The binder covers a mostly helical patch of a metal dependent phosphohydrolase from Fusobacteriaceae, where hydrophobic side chains lie among charged ones beside a short loop. Every structure and binding outcome here comes from computation, not experiment.

The target: MFYRIRQVLTYIFAKYEEKNNKIVRKILSEEEYEVFSEMKEYDKIHSVNLLKEAIEDKLLKNDKNYLKLALLHDCGKEEAGLFSRIKQVSIGDEVMRNHPERSYKKLLKLNRVVAELARSHHMTETNEKMKRFQEIDDRN

The starting nanobody: DVQLQESGGGLVQAGGSLRLSCAASGSTDLINLMGWWRQAPGKEREFVARINAFGAKKLADSVKGRFTISIDSAENTLALQMNRLKPEDTAVYYCFASAFGDYWGQGTQVTVSS

In silico complex, binder last:
């Protein structure tokens, strides 16, 4: 049985540390950083935790686009409102299911490569790097 | 592009100490991880210690409690403090950096005599 108690505790008790922005700004362009800065606090925490693993991963550490993906892949979740989150718990919600496509739209004019990766980051059939990213994402 | 220059190697008696330094130059703002690997004669290069951009450190089990890794961000200098040195610590020590590519120094010899 998969149990995500660590993620819930991180959401409840952790807060985003502004000192991380120095590292985030080294990886992201100014325009990409503005997208990151608008993300909700718990999404920022998740994204930085993902980055912490990715920078040491032998497949991902030297791929700047995957480091940017770690920070930006969930930026489409910013648009999920209270109704969408309530609906998702009960019956599913189009806004929550479509966050990869919204991430794509937010990123397309800034970085097409990262936009395409974000659009497909939930796909089951994918390449070695994306499979590795998905594994790291699942445990964070 | 990152260039790495090691210094501080040499000959020391068992039980002694050495401090290695690695100066980084070039695109140092892109460095996500720095560390030390070593290679003894006839052996594969092995991990010694590393520190990442978030400050998280890891040391090989064989050197924990004896070696300390640190970084001076103002000078872009990585240091390895090696205490209670043993003959089996004899190796060429290589500085390593990950900055959207892997970069290695030329190495510095550490020789620990009995």
């Amino acid at each position: 049985m998969f149990y995500r108690i660590r993620q819930v505790l991180t959401y409840i008790f952790a807060k985003y540390e502004e000192k991380n922005n120095k590292i985030v700004r080294k990886i992201l362009s100014e325009e990409e950083y503005e997208v990151f800065s608008e993300m909700k606090e718990y999404d920022k925490i998740h994204s930085v935790n993902l980055l912490k693993e990715a920078i040491e991963d032998k497949l991902l550490k030297n791929d700047k686009n995957y480091l940017k993906l770690a920070l930006l892949h969930d930026c489409g979740k910013e648009e999920a409102g209270l109704f969408s989150r309530i609906k998702q718990v009960s019956i599913g919600d189009e806004v929550m299911r479509n966050h990869p496509e919204r991430s794509y739209k937010k990123l397309l004019k800034l970085n097409r490569v990262v936009a395409e990766l974000a659009r497909s980051h939930h796909m089951t059939e994918t390449n070695e790097k994306m499979k590795r990213f998905q594994e790291i994402d699942d445990r964070n | 592009d990152v260039q790495l220059q090691e210094s501080g190697g040499g000959l020391v008696q068992a039980g002694g100490s050495l401090r290695l330094s690695c100066a980084a130059s070039g695109s140092t703002d892109l460095i996500n991880l720095m560390g030390w690997w070593r290679q003894a004669p006839g052996k594969e290069r092995e991990f010694v210690a590393r520190i990442n951009a978030f400050g998280a450190k890891k040391l090989a089990d064989s050197v924990k409690g004896r070696f300390t890794i640190s970084i001076d961000s103002a000078e872009n200098t990585l240091a390895l403090q090696m205490n209670r040195l043993k003959p089996e610590d004899t190796a060429v020590y290589y500085c390593f950096a990950s900055a959207f590519g892997d970069y290695w120094g030329q190495g510095t010899q550490v020789t620990v005599s009995s």

Numbering runs sequentially along each chain, without antibody conventions. Each round is compared with the baseline, the best design so far.

Do N to L at position 32, F to V at 54 and F to L at 100 tighten the grip? Seemingly not; the predicted grip stays similar. In CDR1, residue 32 moves from the target's I55 to I23, K26 and I27. In CDR2, F54 lies against the target's N20, I23, V48, L51, K52 and I55, while the smaller valine reaches only I23. In CDR3, L100 trades the target's L67 for N62. Gains and losses may cancel, and the baseline stays.

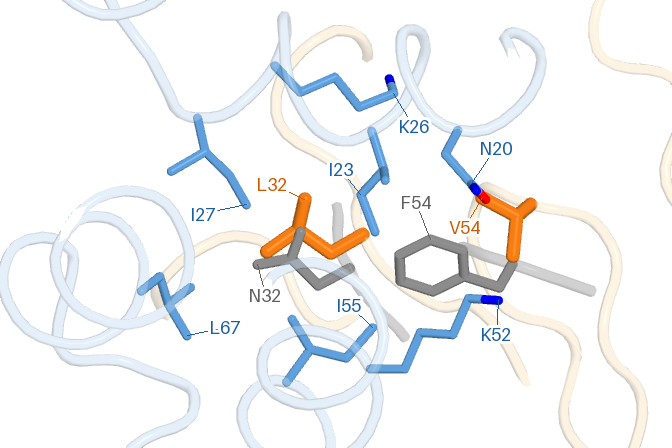
F to V at 54 and N to L at 32 near target I23, I27 and I55, with old side chains gray, new ones orange and target residues blue. Throughout, dashed lines are the polar contacts of just the one model drawn; the discussion ignores those that don't recur across predictions.

How do D to Q at position 29, F to Y at 100 and G to T at 101 alter the interaction? It is predicted to be greatly diminished, with no reliable pose. The baseline's G101 hydrogen-bonds through its backbone to the target's N62, and a branched side chain might disturb that arrangement.

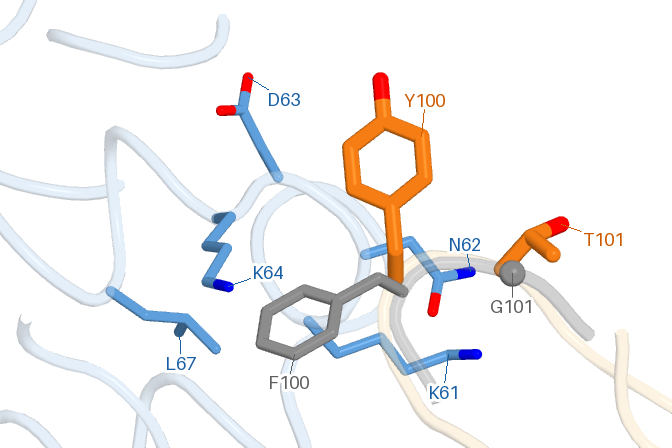
F to Y at 100 and G to T at 101, overlaid on the baseline pose near target N62, K64 and L67.

Is binding likely to be reinforced by N to Y at position 32, A to H at 53 and S to E at 98? No, it is likely badly undermined, and the model cannot place the binder. Larger residues may crowd the target's I55 and I23, which N32 and A53 touch, and S98's hydrogen bond to the target's N62 is also at stake.

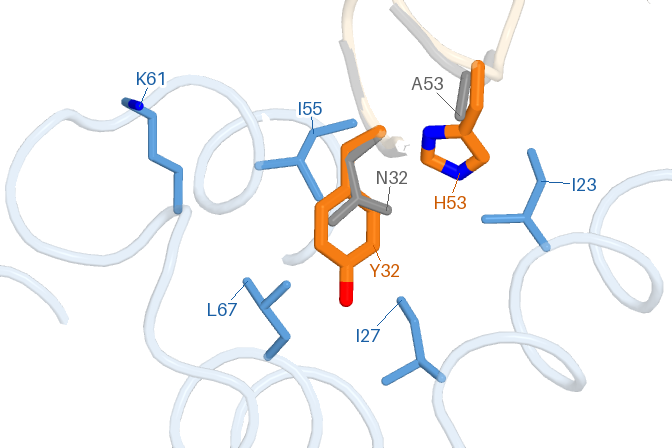
N to Y at 32 and A to H at 53, overlaid on the baseline pose near target I23 and I55.

Where does a variant with L to I at position 33, S to Y at 98 and G to V at 101 rank? Far below the baseline in predicted binding, without a dependable pose. L33 normally rests against the target's E56, while S98 and G101 both bond to its N62. Bulk may be unwelcome beside that loop.

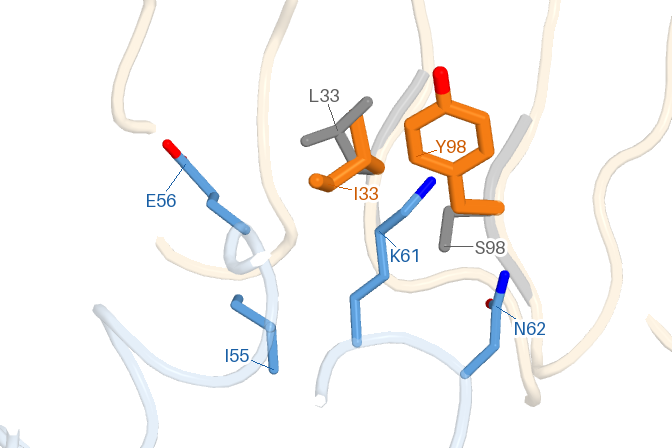
S to Y at 98 and L to I at 33 near target E56, K61 and N62.

Does the binder hold on more tightly with F to L at position 96, F to N at 100 and G to L at 101? Seemingly not; its predicted grip loosens sharply and its placement is uncertain. F96 only grazes the target's K61, so the likelier costs are losing the glycine and the ring that meets the target's K64 and L67.

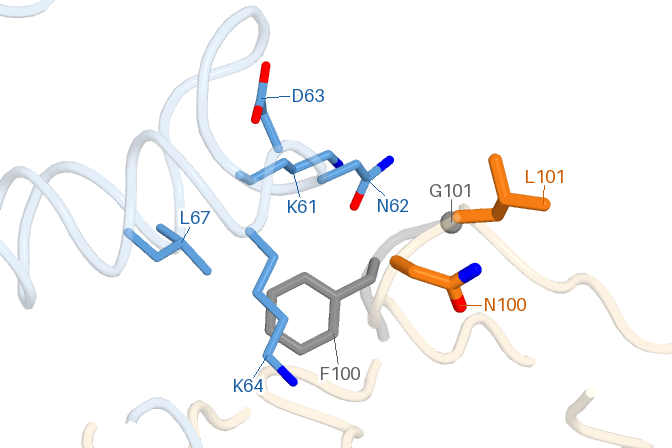
F to N at 100 and G to L at 101 near target N62, K64 and L67.

What do R to H at position 50 and G to L at 101 do to the interaction? They greatly weaken it in the prediction, leaving no trustworthy pose. Histidine is shorter and mostly neutral, a poor stand-in for R50's salt bridge to the target's E56. With glycine also replaced, the blame cannot be assigned.

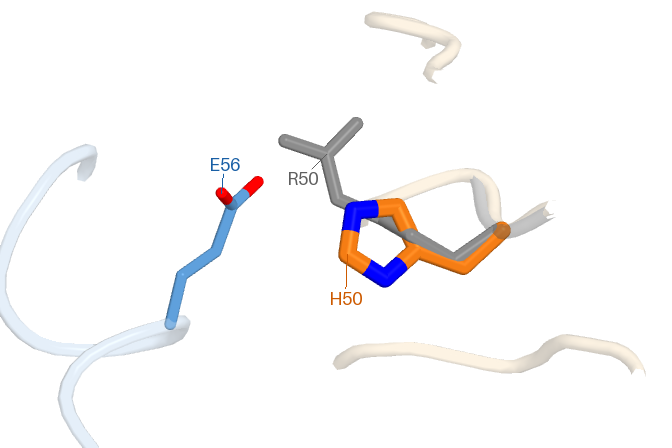
R to H at 50, overlaid on the baseline pose beside target E56.

Are A to L at position 53, F to L at 96 and F to Y at 100 likely to reinforce binding? Yes, it is likely reinforced, and this becomes the baseline. L53 keeps the target's I23 and also reaches I55, plausibly covering more hydrophobic surface. Y100 still lies against the target's K64 and L67 and adds a backbone hydrogen bond to N62. L96 only skims the target's K61, which becomes S98's hydrogen-bond partner in place of N62. No single substitution can claim the gain.

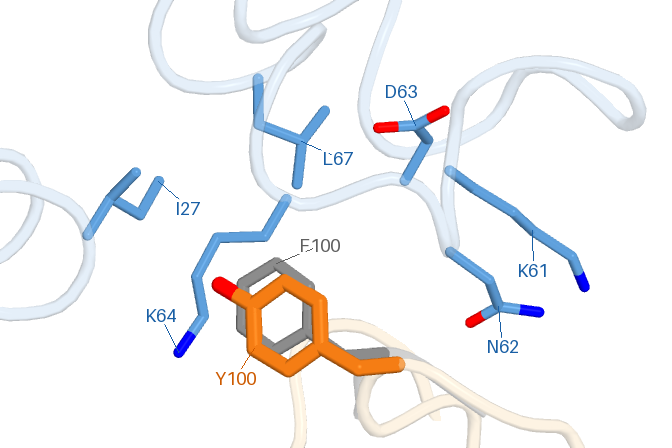
F to Y at 100 near target N62, K64 and L67.

How does a variant with R to Y at position 50 and S to L at 98 compare? Its predicted binding falls far below the baseline. Y50 hydrogen-bonds to the target's E56 but cannot form a salt bridge, and the binder's L33 and N52 no longer pack there. L98 touches the target's K61 without serine's hydrogen bond. Both charged residues probably prefer their former partners.

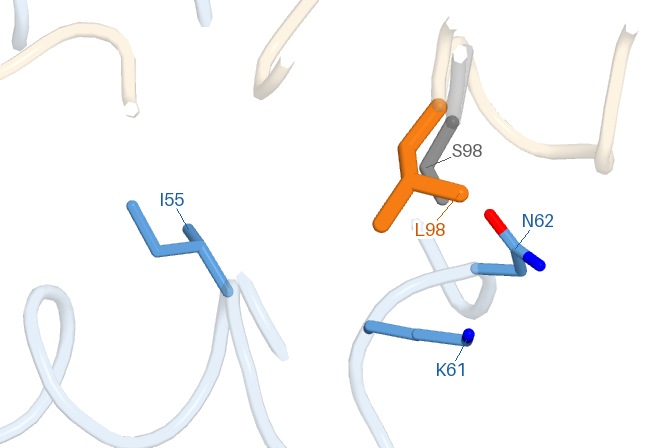
S to L at 98 near target I55, K61 and N62.

Is the grip tighter with L to I at position 33, F to Y at 54 and Y to I at 100? Seemingly not; it is predicted to be much looser, with no settled pose. Tyrosine brings a hydroxyl toward the target's hydrophobic I23, V48 and L51, while I100 offers no ring to K64 and L67. Either could hurt.

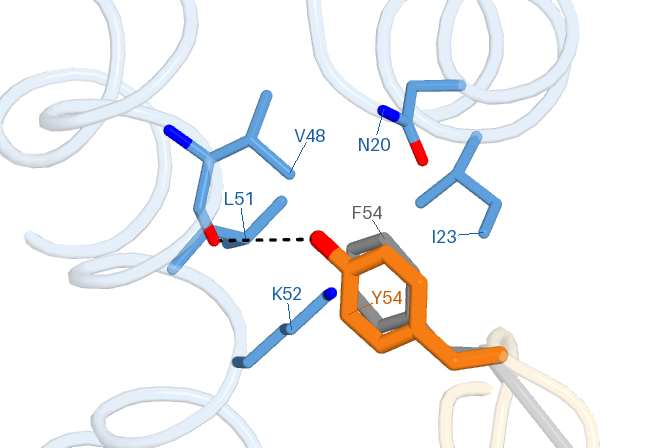
F to Y at 54 near target I23, V48, L51 and K52.

How does the interaction respond to F to I at position 54 and Y to W at 100? It is greatly diminished in the model, which finds no convincing pose. Both residues remain hydrophobic, so shape may matter: isoleucine has less reach than F54, and tryptophan may be too broad beside the target's K64 and L67.

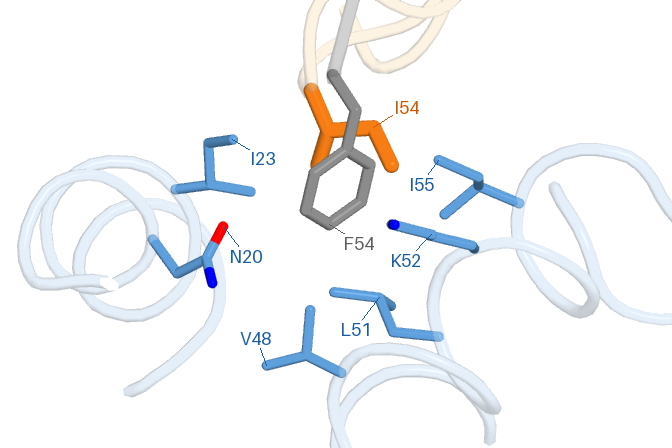
F to I at 54 near target I23, V48, L51 and I55.

Would F to Y at position 54 and Y to T at 100 strengthen the interaction? No, it is likely severely undermined, and the pose is unresolved. Threonine is probably too short to replace Y100 against the target's K64 and L67, although the added hydroxyl at 54 could also be responsible.

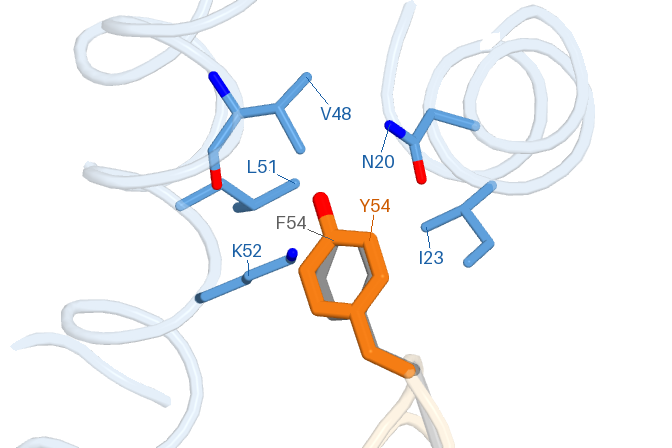
F to Y at 54, overlaid on the baseline pose near target I23, V48 and L51.

Where do F to Y at position 54 and S to Q at 98 leave the design? Far below the baseline in predicted binding, again with no reliable placement. Glutamine may be too long to reproduce S98's bond to the target's K61. Tyrosine at 54 has now fared badly in different combinations, suggesting a poor fit, though it is never tested alone.

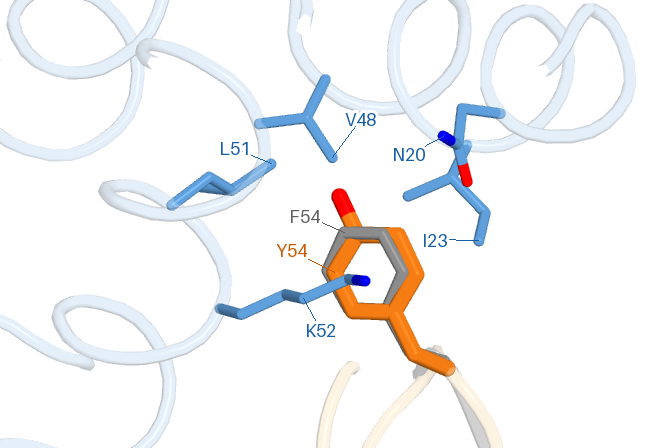
F to Y at 54, overlaid on the baseline pose near target V48, L51 and K52.

Do N to V at position 52 and F to V at 54 give a firmer hold? Seemingly not; the predicted hold is far weaker and the pose uncertain. Valine's side chain cannot make N52's hydrogen bond to the target's E56. V54 was tolerated in the first round, but alongside other substitutions, so it remains a suspect too.

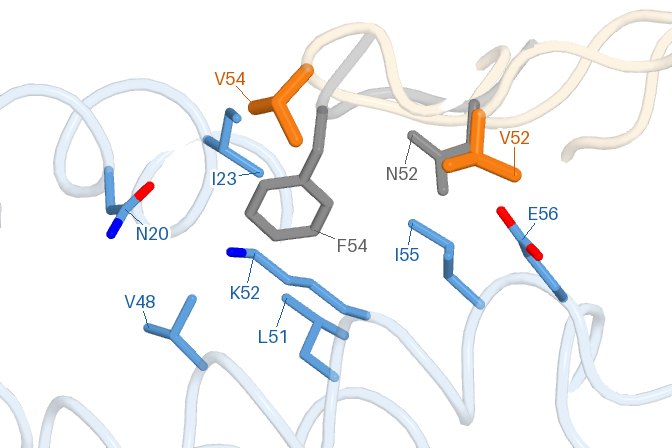
F to V at 54 and N to V at 52, overlaid on the baseline pose near target I23, I55 and E56.

How do L to E at position 30 and N to L at 32 change the interaction? It is predicted to be enhanced, and both substitutions join the baseline. Residue 32 leaves the target's I55 for I27, a natural hydrophobic partner for leucine. Position 30 makes no steady contact before or after. Y100 and D102 lose their hydrogen bonds to the target's N62, so the contacts explain the gain only partly.

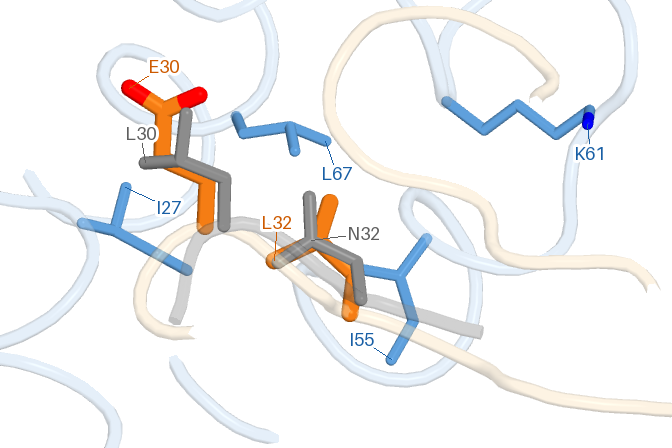
N to L at 32 and L to E at 30 near target I27 and I55.

Is binding likely to benefit from D to T at position 29 and F to K at 54? No, it is likely much weakened, with no credible pose. D29 only brushes the target's K26, making position 54 the stronger suspect: lysine puts a positive charge on a hydrophobic patch beside the target's own K52.

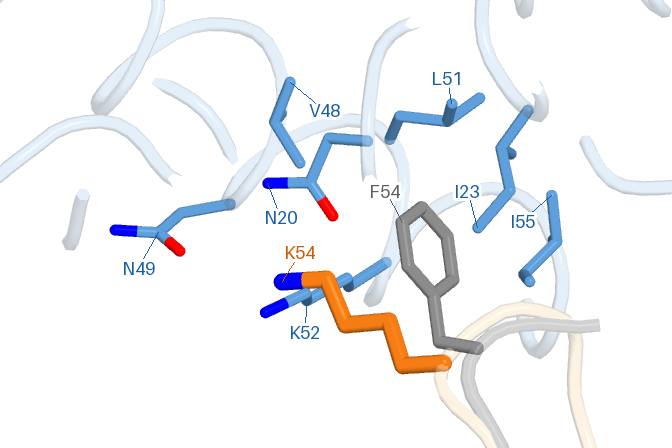
F to K at 54, overlaid on the baseline pose near target I23, L51 and K52.

How does a variant with L to T at position 53 and D to F at 102 rank? Below the baseline in predicted binding. T53 keeps the target's I23 and adds a hydrogen bond to K26, as does the backbone of the binder's I31. F102 merely rests against the target's K61, and losing D102's salt bridge there may outweigh those additions.

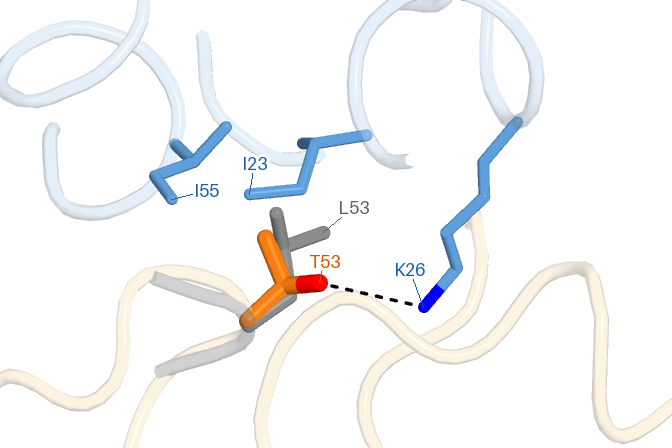
L to T at 53 near target I23, K26 and I55.

The best design carries E30, L32, L53, L96 and Y100. It is predicted to bind far better than the start, with moderate confidence in its interface.

Its sequence: DVQLQESGGGLVQAGGSLRLSCAASGSTDEILLMGWWRQAPGKEREFVARINLFGAKKLADSVKGRFTISIDSAENTLALQMNRLKPEDTAVYYCLASAYGDYWGQGTQVTVSS

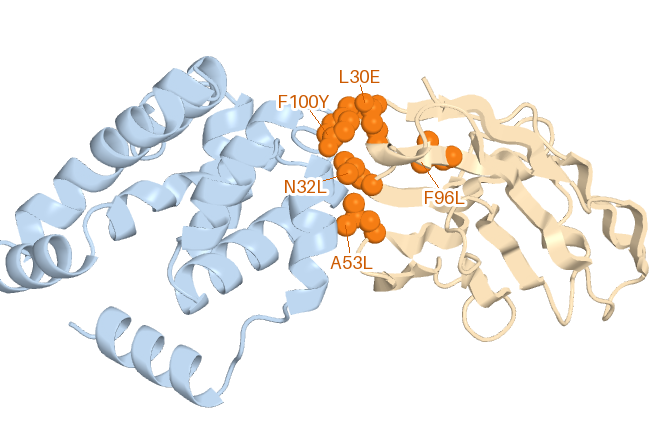
The final complex, with the target pale blue, the binder pale orange and side chains that differ from the start as orange spheres.

The predictions favor hydrophobic cover on this target's helices: F54 across I23, V48, L51, K52 and I55, with L53 on I23, L32 on I27 and tyrosine or phenylalanine at 100 against K64 and L67. They also favor complementary partners for its polar residues: R50 and N52 for E56, with L33 alongside, D102 for K61, and the backbone of G101 for N62. Because substitutions always come in groups, each preference is an inference, but the predictions argue against polar or charged groups at 54, larger residues at 98 or 101, and giving up either salt bridge.